Biochemist: The target is a putative Se/S carrier protein-like domain-containing protein from Bacillota, possibly just one domain of it: MEEYGLTTFKSTQFALQGESILKEEKIIFKTIPTPREVSQSCGLALLFGIDDIEEVKNLIEEKRLNIDGLYKYTKENHRAKAEKIL

The starting binder is a nanobody, numbered sequentially along its chain: QVQLQESGGGLVQAGGSLRLSCAASGSTDNIITMGWYRQAPGKEREFVAGIRVGGRTKYADSVKGRFTISRDNAKNTVYLQMNSLKPEDTAVYYCAVLVRTPSPSVFGGYTEIIYWGQGTQVTVSS

The two are predicted to dock like this:
């Protein structure tokens, strides 16, 4: 079972700004197409390690990230699940 | 490999101020947090203040409002401004830096190492 944090965005511009902020904060991430498990998705999402969820929440509260949603994203046996945190 | 050089300790009367400095050198690119711990005789080392690479700070309750942590990114140096000092602030103060290295085997995983300074004595007389 693989567990991750996932942020989604309302626009590509917000996703690109998010990439820049995660780099500055030294948070490892991948930019991926928004998974189909997330309804009302925009095209790009940022995937990062599960242990960084609390730090990403801090960035959201400080309004340094402009997100659509924050999720716990899990993969197991060809199945994926997105559990909304914010 | 990170090397830490502390300075600024000393003797001061209650109500006074001191400013501690800690300069980091070596492999500094992976430093995530810089901060200060303290240890009084016969007590466990305790957290005082920390500052993350993005600038977010954290303080122990016992020093909130009196101590201010700051960071000079160009010098890789962390400072602790200590105001309104009390005799109970007497301790050896240790600079600490947290280094995070990406795990090669797990996406989003890290190996963390803490480097410690040798400590500087702060003595607050009544």
């Amino acid at each position: 079972m693989e567990e991750y944090g996932l942020t989604t965005f309302k626009s590509t511009q917000f996703a690109l700004q998010g990439e820049s902020i995660l780099k500055e904060e030294k948070i490892i991430f991948k930019t991926i197409p928004t998974p189909r498990e997330v309804s009302q998705s925009c095209g790009l999402a940022l995937l990062f390690g599960i242990d960084d969820i609390e730090e990403v929440k801090n960035l959201i509260e400080e309004k340094r990230l402009n997100i659509d949603g924050l999720y716990k994203y899990t993969k197991e046996n060809h199945r994926a699940k997105a559990e909304k945190i914010l | 490999q990170v090397q830490l050089q502390e300075s600024g300790g000393g003797l001061v009367q209650a109500g006074g101020s001191l400013r501690l400095s800690c300069a980091a050198s070596g492999s500094t690119d992976n430093i995530i947090t810089m901060g200060w711990y303290r240890q009084a005789p016969g007590k466990e080392r305790e957290f005082v203040a920390g500052i993350r690479v993005g600038g977010r700070t954290k303080y122990a309750d016992s020093v909130k409002g009196r101590f201010t942590i700051s960071r000079d990114n160009a010098k890789n140096t962390v400072y602790l401004q200590m105001n309104s000092l009390k005799p109970e602030d007497t301790a050896v103060y240790y600079c600490a830096v947290l280094v995070r290295t990406p795990s090669p085997s797990v996406f989003g995983g890290y190996t963390e190492i803490i480097y410690w300074g040798q400590g500087t004595q702060v003595t607050v007389s009544s």

How does it sit?

Structural biologist: All structures and binding effects here are computed, not measured. In CDR1, D29 and I32 meet target K26. In CDR2, R52, V53 and R56 face an acidic helical surface around target E25 and E55. In CDR3, F107 lies against the target's strands, P102 and Y110 flank target loop residue I28, and R100 and Y110 reach target D52.

Biochemist: Take F to Y at position 107. The phenylalanine rests against target Y4, I28, F29, K30, L47 and F48. What does adding a hydroxyl do?

Structural biologist: Predicted affinity is much lower, and the binder has no reliable placement. This largely nonpolar patch probably lacks the room or a hydrogen-bonding partner for the hydroxyl.

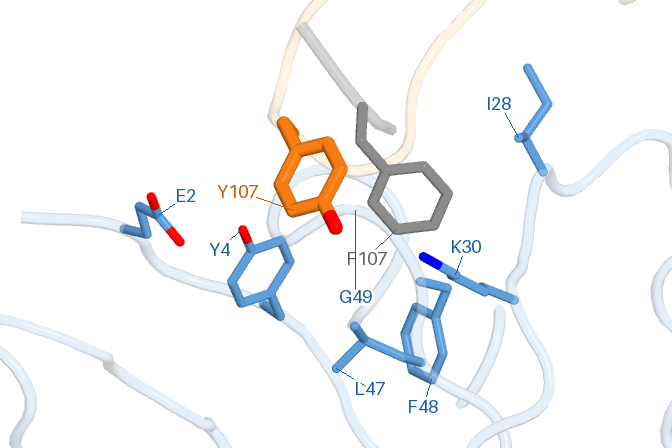
F to Y at 107 near target Y4, I28 and F48, with the old side chain gray, the new one orange and target residues blue. In every panel, a dashed line is a polar contact in that particular model; the text follows the consensus of the predictions, so the two can differ.

Biochemist: What about R to E at position 56 with Y to V at 110? R56 forms a salt bridge with target E55 and touches N58. Y110 lies against target I28 and D52, hydrogen-bonding to the I28 backbone and to D52.

Structural biologist: The pair is expected to hurt badly, with no trustworthy pose. Glutamate would face a like charge and valine cannot make those hydrogen bonds, so either could be responsible.

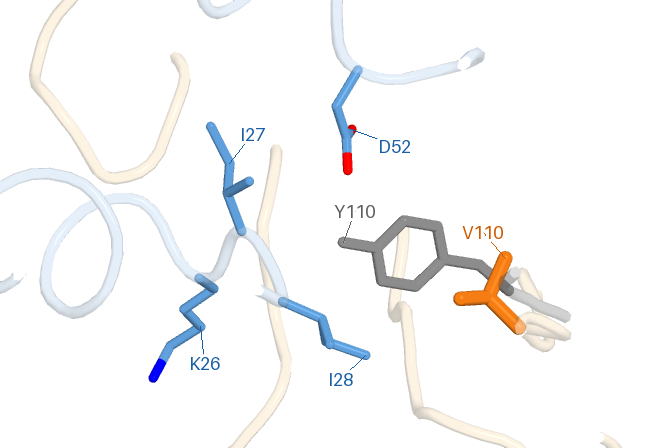
Y to V at 110, overlaid on the earlier pose beside target I28 and D52.

Biochemist: And F to V at position 107, trading the ring on that nonpolar patch for a small branched side chain?

Structural biologist: Predicted affinity is lower. Valine still touches target Y4, K30 and F48, but loses I28, F29 and L47. The binder's Y110 also loses its hydrogen bonds and its packing against I28. The ring's bulk may help seat the whole loop.

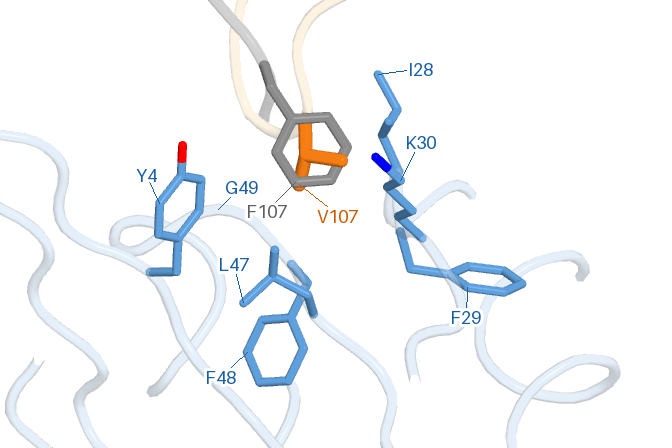
F to V at 107 among target Y4, I28, K30 and F48.

Biochemist: Suppose we combine R to F at position 56, the partner of target E55, with Y to N at 110, beside target I28 and D52.

Structural biologist: That is expected to hurt greatly, and the pose becomes uncertain. Phenylalanine cannot form a salt bridge, while asparagine may be too short to replace tyrosine. Their effects cannot be separated.

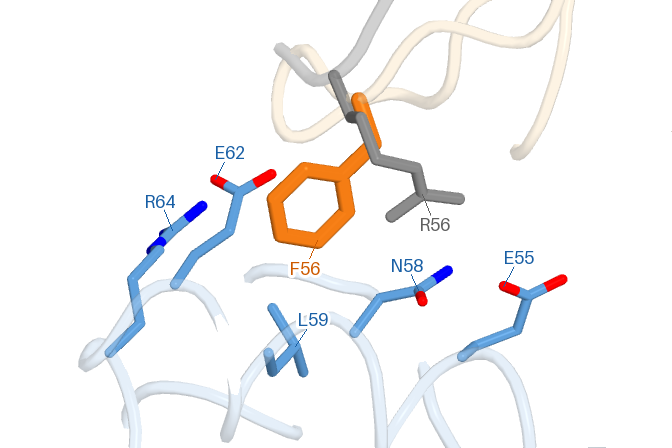
R to F at 56 near target E55, N58 and E62.

Biochemist: How about G to S at position 108, which grazes target I28 and G49, with Y to P at 110, which hydrogen-bonds to target I28 and D52?

Structural biologist: Predicted affinity falls sharply, with no dependable pose. Proline removes the aromatic ring and constrains the backbone, a plausible cause, though serine may contribute.

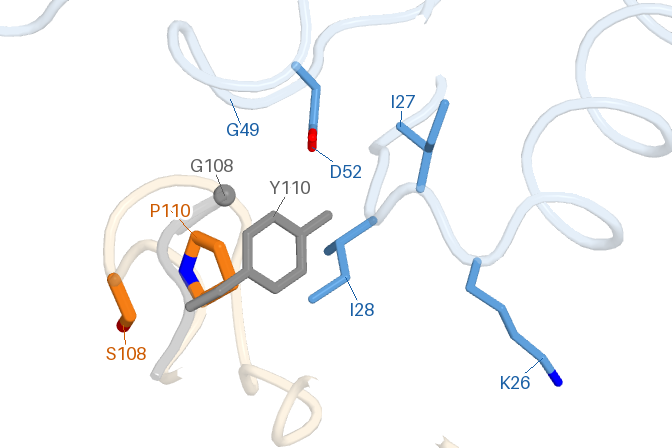
Y to P at 110 and G to S at 108 near target I28, G49 and D52.

Biochemist: R100 makes a salt bridge with target D52. What does R to K at position 100 do?

Structural biologist: It is expected to help, and this becomes the working design. Lysine keeps the positive charge but only brushes D52, so the contacts don't explain the gain.

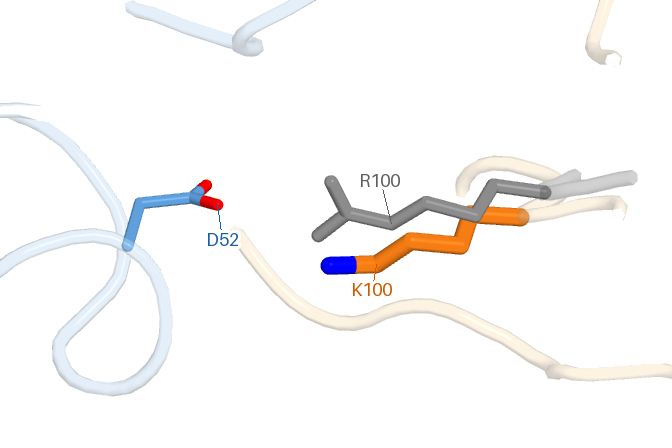
R to K at 100 beside target D52.

Biochemist: On that background, take V to E at position 53, which touches target E25 and K26, with Y to N at 110, against target I28 and D52.

Structural biologist: Predicted affinity is far below the working design's, and placement is unreliable. Glutamate may repel target E25, and the tyrosine is gone again. Neither substitution is isolated.

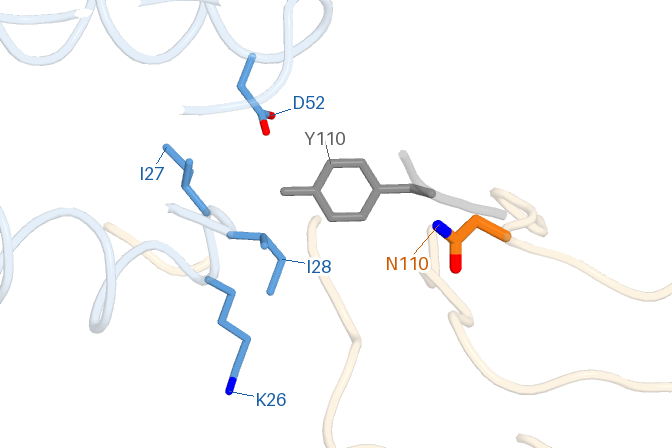
Y to N at 110, overlaid on the earlier pose near target I28 and D52.

Biochemist: What of G to D at position 54, lightly touching target E25 and R64, with F to Q at 107 on the nonpolar patch?

Structural biologist: Together they are expected to hurt severely, leaving no convincing pose. A polar amide probably replaces the ring poorly, as the other changes at 107 would suggest. Aspartate could also repel E25.

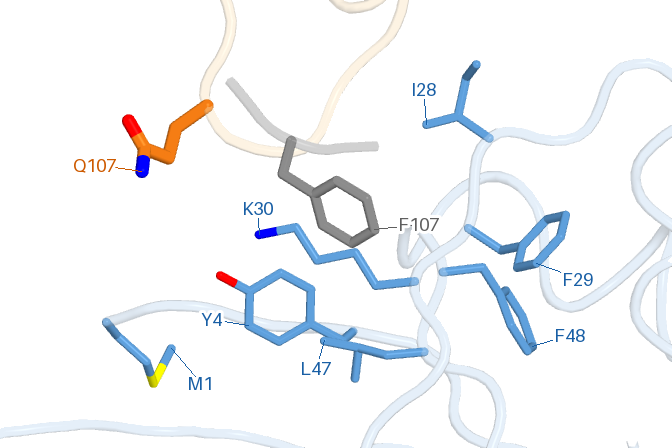
F to Q at 107, overlaid on the earlier pose near target Y4, F29 and F48.

Biochemist: Consider R to H at position 52 with V to K at 53. R52 forms salt bridges with target E25 and E55 and hydrogen-bonds to the E25 backbone. V53 leans on target E25 and K26.

Structural biologist: Predicted affinity drops steeply, and the docking is uncertain. Histidine, shorter and mostly neutral, probably cannot span both glutamates. Lysine might also repel target K26.

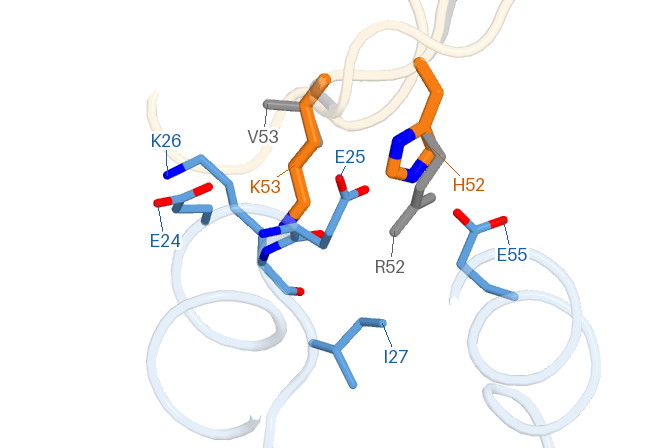
R to H at 52 and V to K at 53, overlaid on the earlier pose near target E25, K26 and E55.

Biochemist: T111 in CDR3 has no lasting contact with the target. What about T to I at position 111?

Structural biologist: It is expected to hurt a great deal, with no reliable pose. The contacts offer no explanation, though threonine might support the loop's shape.

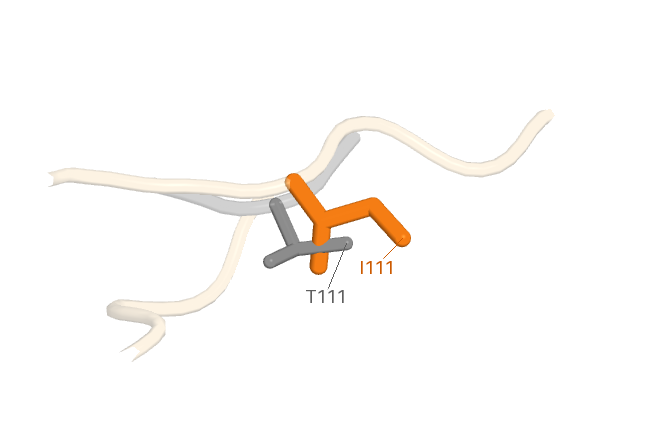
T to I at 111, overlaid on the earlier pose, with no target residue close enough to draw.

Biochemist: And G to R at position 108 alone, where glycine skims target I28 and G49?

Structural biologist: Predicted affinity is much lower, and no pose is convincing. A long, charged side chain may be unsuitable beside the nonpolar patch.

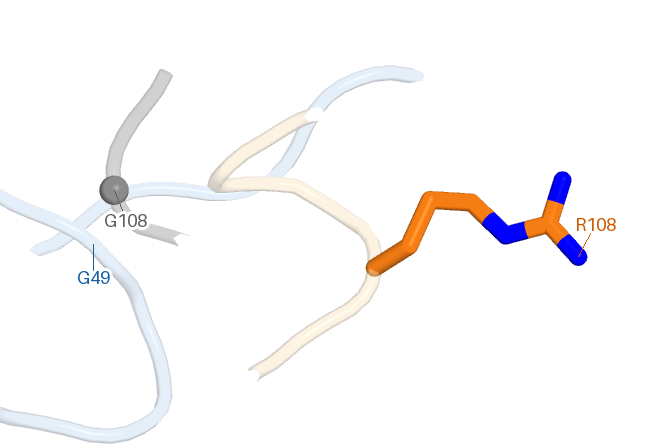
G to R at 108, overlaid on the earlier pose near target G49.

Biochemist: Take I to D at position 31, a CDR1 residue without persistent target contact, with G to K at 54, just within reach of target E25 and R64.

Structural biologist: The combination is expected to hurt badly, and placement is doubtful. The contacts don't say why. Either substitution might disturb its loop.

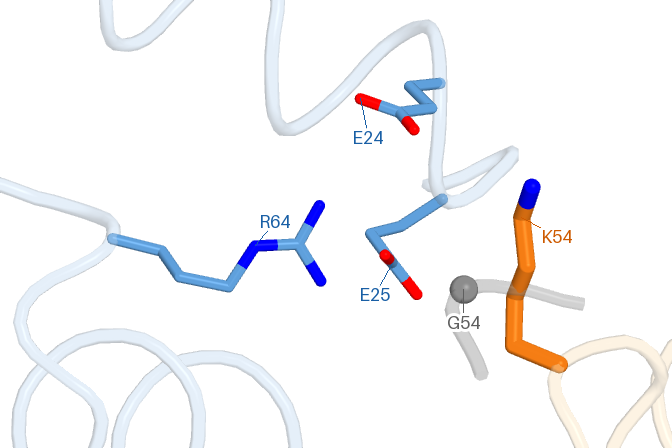
G to K at 54 near target E24, E25 and R64.

Biochemist: What about R to Q at position 52, between target E25 and E55, with P to A at 102, which rests on target I28?

Structural biologist: Predicted affinity is far lower, without a dependable pose. Glutamine lacks the charge for the salt bridges, and alanine may loosen CDR3. Either or both could matter.

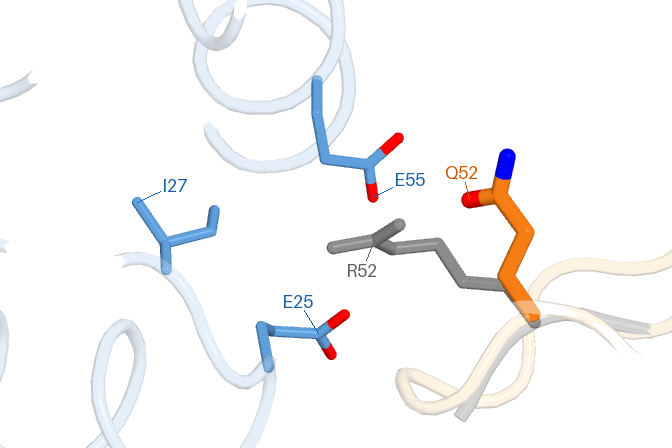
R to Q at 52, overlaid on the earlier pose near target E25 and E55.

Biochemist: How about G to R at position 109 with I to N at 113? Neither CDR3 residue consistently touches the target.

Structural biologist: The pair is expected to help and joins K100 in the working design. R109 forms a salt bridge with target D51, while N113 stays clear of the target. That charge pairing is a plausible reason, but neither substitution appears alone.

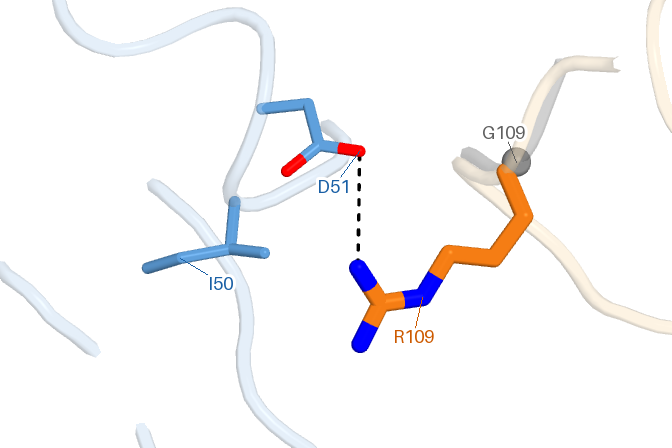
G to R at 109 beside target I50 and D51.

Biochemist: Then V to R at position 106, which has no regular target contact, with G to L at 108, now grazing only target G49?

Structural biologist: Predicted affinity is higher, and both are carried forward. L108 nestles against target Y4, I28, F29, L47 and F48, while F107 gives up I28, F29 and L47. R106 makes no lasting contact. Leucine probably suits this nonpolar surface where arginine did not, although the gain belongs to the pair.

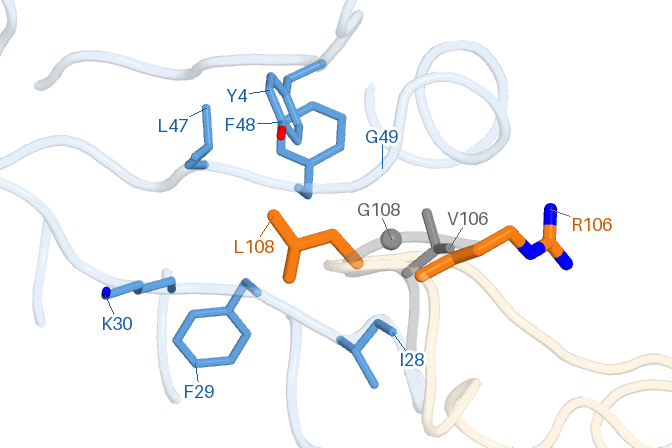
G to L at 108 and V to R at 106, with target Y4, I28, F29, L47 and F48.

Biochemist: What about R to Y at position 52, which bridges target E25 and E55, with G to K at 54, at the edge of target E25 and R64?

Structural biologist: That is expected to hurt greatly, so the working design stands. Y52 makes no stable contact. K54 touches target E25, but the binder's V53 loses E25 and K26. Losing arginine's salt bridges may unseat CDR2, though lysine could share the blame.

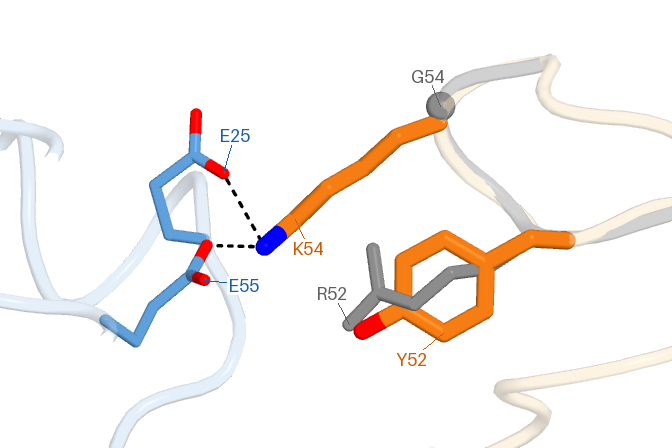
R to Y at 52 and G to K at 54 near target E25 and E55, with the old binder overlaid on the new pose.

Biochemist: Which design is best overall?

Structural biologist: The one carrying K100, R106, L108, R109 and N113, with a confidently modelled interface and much higher predicted affinity than the start: QVQLQESGGGLVQAGGSLRLSCAASGSTDNIITMGWYRQAPGKEREFVAGIRVGGRTKYADSVKGRFTISRDNAKNTVYLQMNSLKPEDTAVYYCAVLVKTPSPSRFLRYTENIYWGQGTQVTVSS

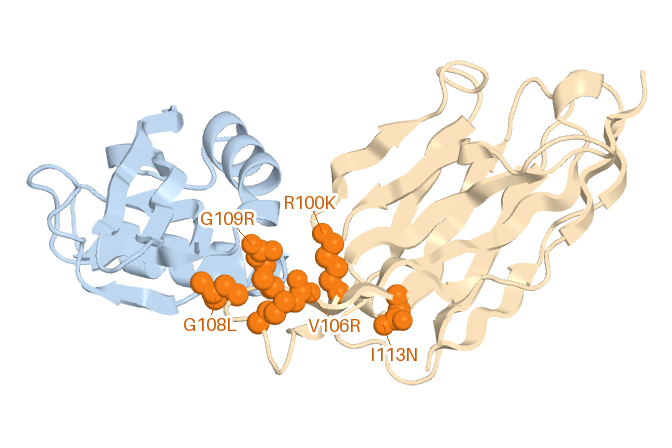
The final complex, with the target pale blue, the binder pale orange and side chains that differ from the start as orange spheres.

Biochemist: So what does this target want from a binder?

Structural biologist: The predictions favor nonpolar bulk on its strand-and-loop patch, with L108 against target Y4, I28, F29, L47 and F48, and F107 against Y4 and K30. They favor long, positive side chains at its acidic helices, with R52 pairing with target E25 and E55, and R56 with E55 and E62. Y110 supplies a ring and hydrogen bonds at target I28 and D52, while I32, V53 and P102 add packing around target E25, K26 and I28. Lysine is preferred to arginine at 100. R109 arrives in a favorable pair, but its salt bridge is not among the final design's main contacts.

The predictions argue against tyrosine or valine at 107, arginine at 108 and isoleucine at 111. Designs replacing R52, V53, G54, R56 or Y110 also fare poorly, though always with two substitutions at once, so each position's individual importance remains an inference.